Researcher: How does a nanobody grip a surface where charged side chains, which favor water, lie beside greasy ones that favor burial? The target is a short-chain dehydrogenase from Actinomycetes.

Target sequence: MSRLEDTSDDDWNFQMNVNAFGVFACLRALIPRVRPGGAFVVVDSVGGLSGAPFLSAYCASKFAVTGLIESVTPELAQRGIRINAVCPMYVRTPMESRELEWEAALTGQSPEDVFAGYVRGTPLGRVAEPEEIAASVWHLLSDESRYTTGSMLVVSGGAHLGPAL

Starting nanobody: EVQLVESGGGLVQAGGSLRLSCAASGFTSPIHVMTWYRQAPGKEREWVAAITKFGDTYYADSVKGRFTISRDNSKNTVYLQMNSLKPEDTAVYYCNVEERYDPIYSEDYWGQGTQVTVSS

Modeller: It has to pair the charges it covers while fitting the nonpolar parts. The structures and binding changes here are computational predictions, not observations. Numbering is sequential along each chain, with no antibody scheme. The site includes target R35, P36 and D143 in loops, and R79, W138 and L141 in helices.

Researcher: What about E98D+P103D in the binder's CDR3? E98 only grazes target R35, while P103 rests against target W138, L141 and S142.

Modeller: This design comes out behind in the prediction, so the start remains the working design. D98 has no steady contact. D103 keeps target W138 and S142, while binder I104 picks up target L141. Shorter reach at 98 or the loss of proline's rigidity could be responsible.

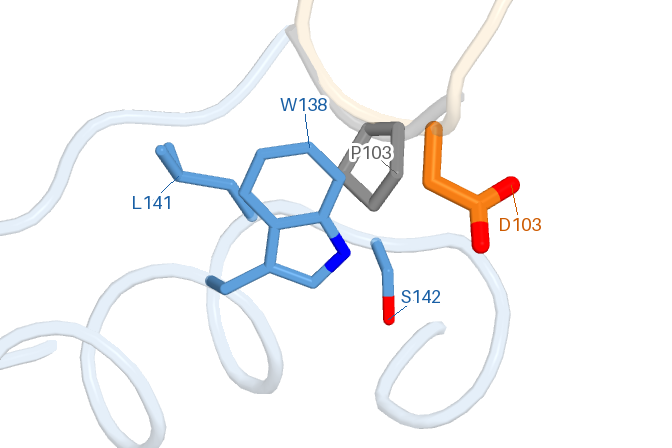
P103D beside target W138, L141 and S142, with the old side chain gray, the new one orange and target residues blue. The close-ups each come from a single predicted structure, whose polar contacts are dashed; the text goes by what most predictions agree on, which may be fewer bonds.

Researcher: And F54W+N96L+I104V? In CDR2, F54 lies against target D143 and R146. In CDR3, N96 hydrogen-bonds to target R35 and I104 touches target W138.

Modeller: That is expected to enhance affinity, and it becomes the working design. W54 and V104 keep the same partners, L96 packs against target R35, and binder E98 gains a salt bridge to that arginine. The larger ring may cover more surface, and leucine may suit arginine's hydrocarbon stem, but the swaps share the credit.

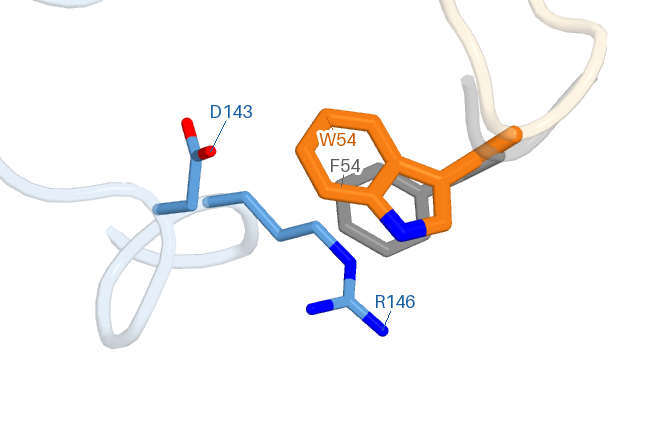
F54W with target D143 and R146.

Researcher: How does A50S+L96F fare? A50, in CDR2, sits against target P36, and L96 against target R35.

Modeller: It is less likely to bind, by the model, and is dropped. Both new residues keep those contacts, but binder E98 loses its salt bridge. Phenylalanine may crowd the arginine, or serine's hydroxyl may be a poor neighbor for the nonpolar proline.

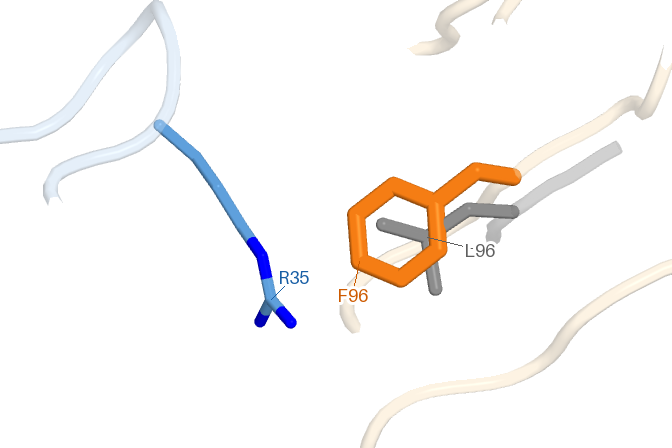
L96F with target R35.

Researcher: Take L96N+P103H+V104I. L96 leans on target R35, P103 on target W138, L141 and S142, and V104 on target W138.

Modeller: A large predicted loss, so the working design stays. N96 hydrogen-bonds to target R35 again. H103 shifts to target E144, and I104 covers proline's former partners. Binder E98 loses its salt bridge and binder D102 leaves target W138. Histidine may reposition the loop, though two earlier swaps are also undone.

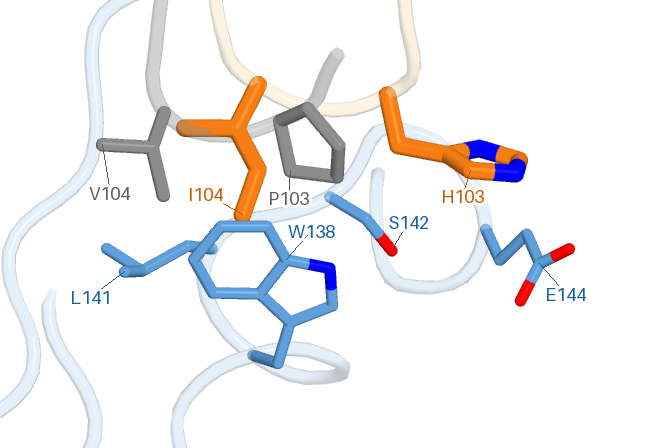
P103H and V104I with target W138, L141, S142 and E144.

Researcher: What happens with W54A+R100H? W54 covers target D143 and R146, and R100, in CDR3, forms a salt bridge with that same aspartate.

Modeller: It is expected to be a far weaker binder and is discarded. The model cannot place it reliably, so there are no new contacts to read. Alanine removes a broad ring and histidine is mostly neutral, so the aspartate plausibly loses both cover and a charge partner.

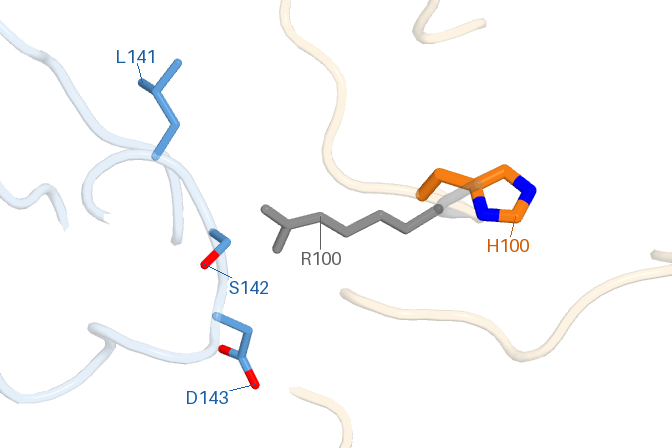
R100H with target L141, S142 and D143.

Researcher: Consider H32R+P103D. H32, in CDR1, hydrogen-bonds to target D143, and P103 still touches target W138, L141 and S142.

Modeller: This comes out ahead in the prediction and is the new working design. R32 packs against target D143, forms a salt bridge with it and hydrogen-bonds to the backbone of target G37. D103 keeps only target W138, while binder V104 gains target L141 and S142, and binder Y105 reaches target W138. Arginine's reach and charge are a plausible cause. P103D has now appeared in both a loss and a gain, so its own effect is unresolved.

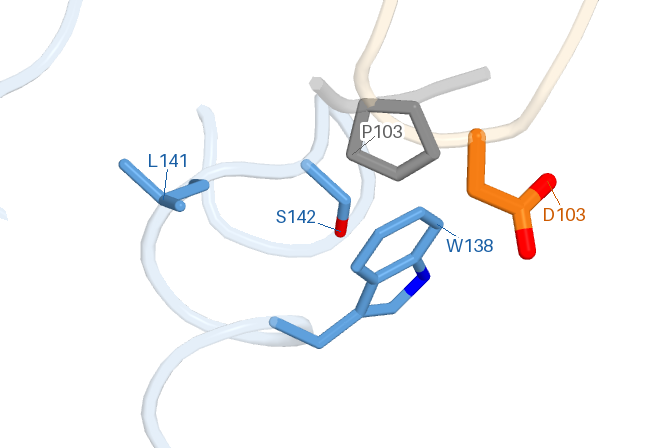
P103D with target W138, L141 and S142.

Researcher: What of L96Q+E98F? Both positions face target R35, L96 through packing and E98 through a salt bridge.

Modeller: That is expected to reduce affinity sharply, and neither swap is kept. Both new side chains merely brush the arginine. Binder R100 also loses its bridge to target D143, and binder V104 leaves target W138 and L141. Removing nonpolar support and a countercharge together seems to unsettle much of CDR3.

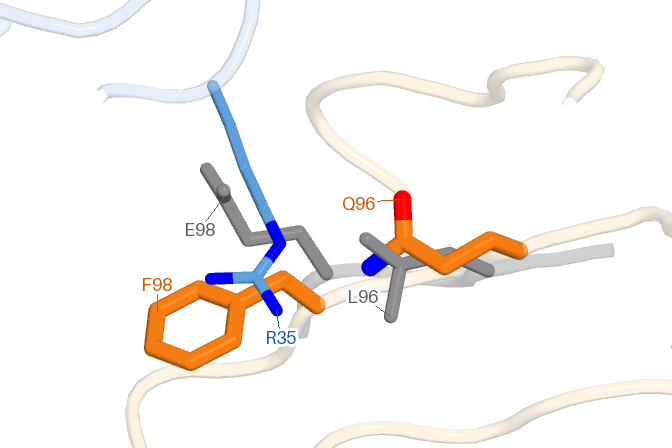
E98F and L96Q with target R35.

Researcher: And R32L+D108F? R32 engages target D143 and the backbone of target G37, while D108, in CDR3, forms a salt bridge with target R35.

Modeller: It is much less likely to bind, by the model, so the working design stands. L32 still touches the aspartate and F108 the arginine, but their polar bonds are gone, as is binder E98's bridge. Covering charges without pairing them is probably costly.

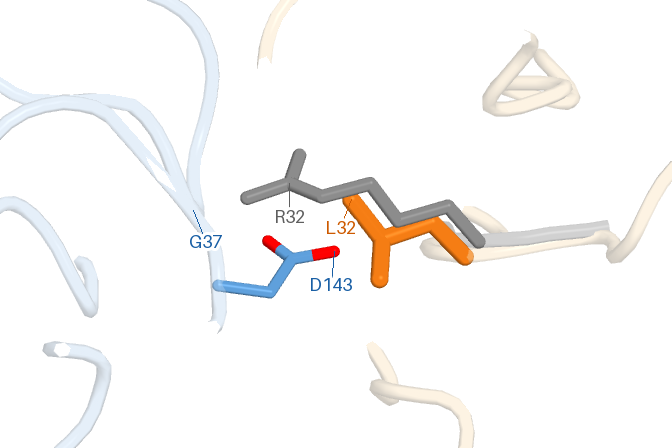
R32L with target G37 and D143.

Researcher: How about T57I+D108E? T57, in CDR2, has no steady target contact, and D108 pairs with target R35.

Modeller: A predicted gain, and both swaps enter the working design. E108 keeps the salt bridge and adds packing against the arginine. Binder framework residue Y37 gains a hydrogen bond to it, while binder E98 loses its bridge. Glutamate's extra carbon may improve the fit. I57 makes no steady contact, though an indirect contribution remains possible.

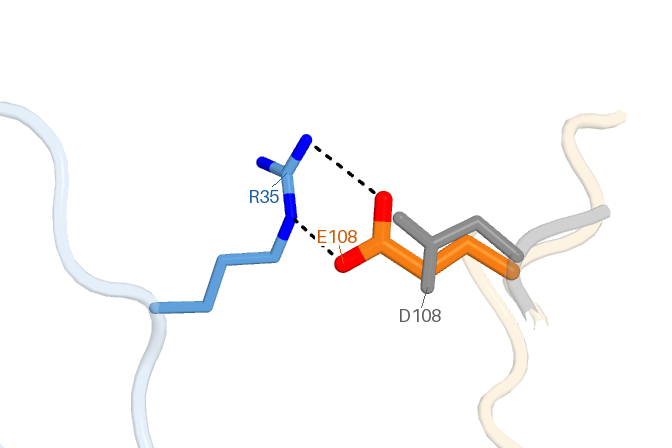
D108E with target R35.

Researcher: What does E98D+D102N do? E98 now only skims target R35 and P36, and D102 rests on target W138.

Modeller: The prediction is about level, so the working design is unchanged. D98 has no steady contact, and N102 stays on the tryptophan. Packing at 102 apparently does not require a charge.

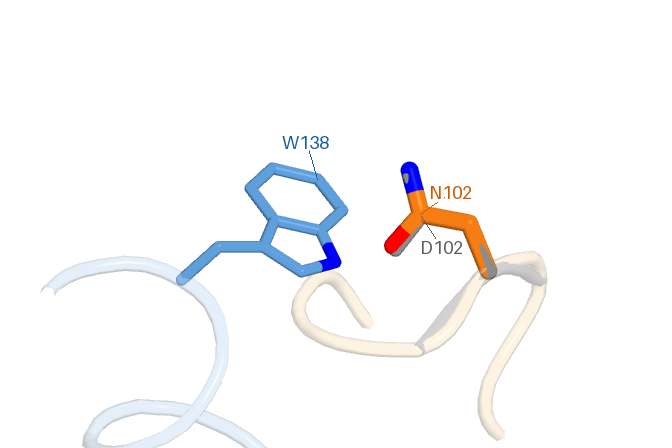
D102N with target W138.

Researcher: And E98D+Y105F? E98 has that marginal contact with target R35 and P36, and Y105, in CDR3, lies against target W138.

Modeller: Expected affinity is essentially the same, and the swaps are not adopted. D98 again loses touch, while F105 keeps the tryptophan contact. That suggests tyrosine's hydroxyl adds little.

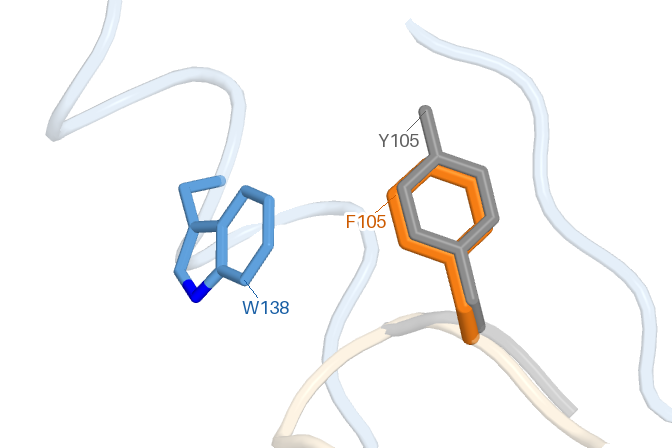
Y105F with target W138.

Researcher: Take R32K+V104W+Y105F. R32 holds target D143 and G37, V104 fits against target W138, L141 and S142, and Y105 touches target W138.

Modeller: This falls far behind in the prediction and is set aside. K32 keeps only the salt bridge, W104 keeps only target W138, and binder F105 and D102 both lose that tryptophan. Since Y105F was tolerated before, suspicion falls on the other swaps: lysine lacks arginine's forked hydrogen-bonding head, and tryptophan may be too bulky at 104.

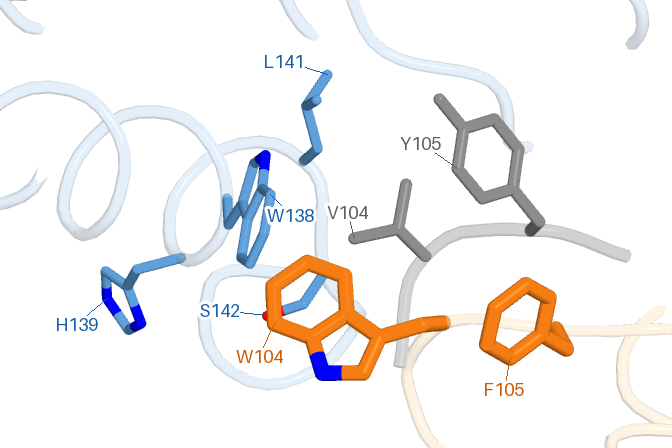
V104W and Y105F with target W138, H139, L141 and S142.

Researcher: What about K53R+Y105F? K53, in CDR2, paired with target D143 at the start but now has no steady contact. Y105 rests on target W138.

Modeller: It is about as likely to bind, by the model, and the working design holds. R53 finds no steady partner either, and F105 stays on the tryptophan. Both swaps preserve the side chain's character, which may explain the tie.

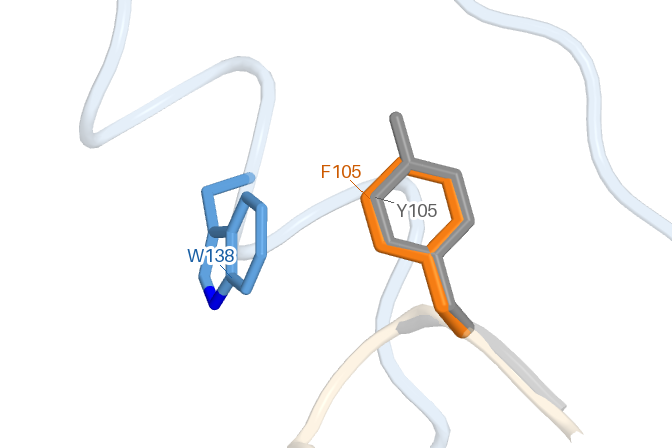
Y105F with target W138.

Researcher: How does S29G+E98D+D102N compare? S29, in CDR1, has no steady contact, E98 grazes target R35 and P36, and D102 touches target W138.

Modeller: There is no appreciable predicted change, so nothing carries forward. G29 and D98 make no steady contact, N102 keeps the tryptophan, and binder Y37 adds packing against target R35. The swaps seem to spare the main interactions.

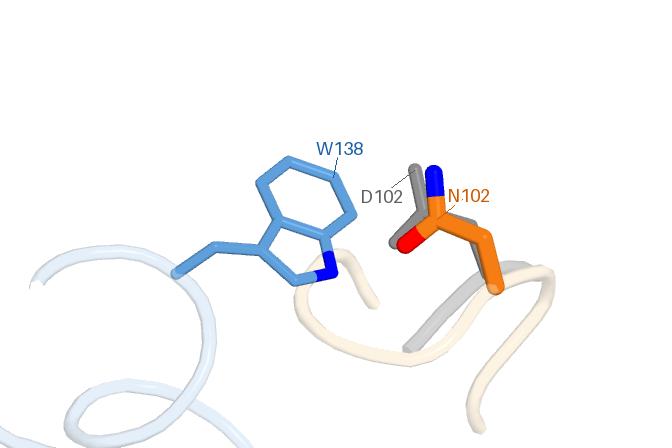
D102N with target W138.

Researcher: And M34E+Y105F? M34, in CDR1, has no steady target contact, and Y105 sits against target W138.

Modeller: It comes out roughly even in the prediction and is not kept. E34 finds no steady partner, and F105 keeps the tryptophan. Binder Y37 trades its hydrogen bond to target R35 for packing, binder E98 regains its bridge, and binder Y58 touches target P36. These shifts may offset one another.

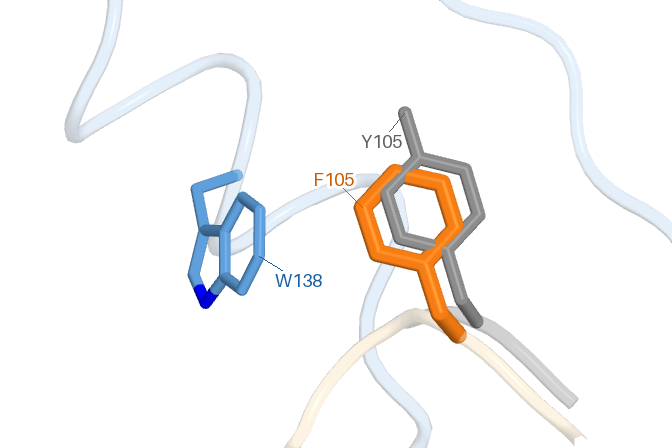
Y105F with target W138.

Researcher: Which design is best overall?

Modeller: The one carrying H32R+F54W+T57I+N96L+P103D+I104V+D108E. It is expected to be a far stronger binder than the start, and its interface is predicted with confidence.

Final sequence: EVQLVESGGGLVQAGGSLRLSCAASGFTSPIRVMTWYRQAPGKEREWVAAITKWGDIYYADSVKGRFTISRDNSKNTVYLQMNSLKPEDTAVYYCLVEERYDDVYSEEYWGQGTQVTVSS

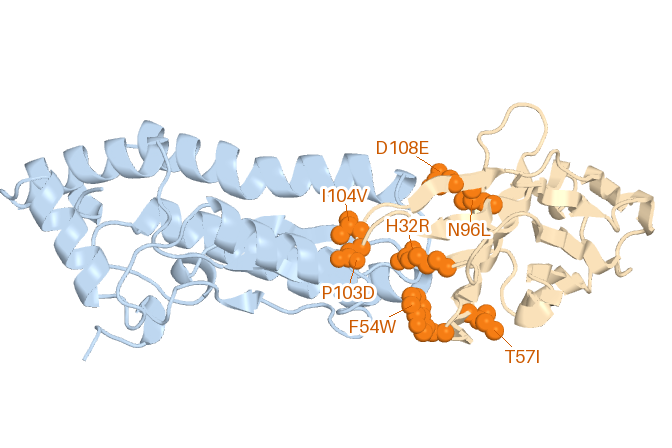
The whole final complex, with the target pale blue, the binder pale orange and side chains that differ from the start as orange spheres.

Researcher: What does this target want from a binder?

Modeller: The predictions favor pairing its charges and packing around them, though the swaps came in groups, so individual roles are inferred. Target D143 is best served by arginines at binder 32 and 100, with a broad aromatic at 54 that also covers target R146. Target R35 suits leucine at binder 96, glutamate at 108 and a hydrogen bond from binder Y37.

The patch of target W138, L141 and S142 favors a compact nonpolar residue at binder 104. Beside it, 105 accepts tyrosine or phenylalanine, and 102 aspartate or asparagine. Binder W47, A50 and Y58 together cover target P36, R79 and G80, with alanine the safer choice at 50.

The predictions argue against replacing charge partners with greasy or neutral residues, stripping the ring from 54, and putting bulky aromatics at 96 or 104.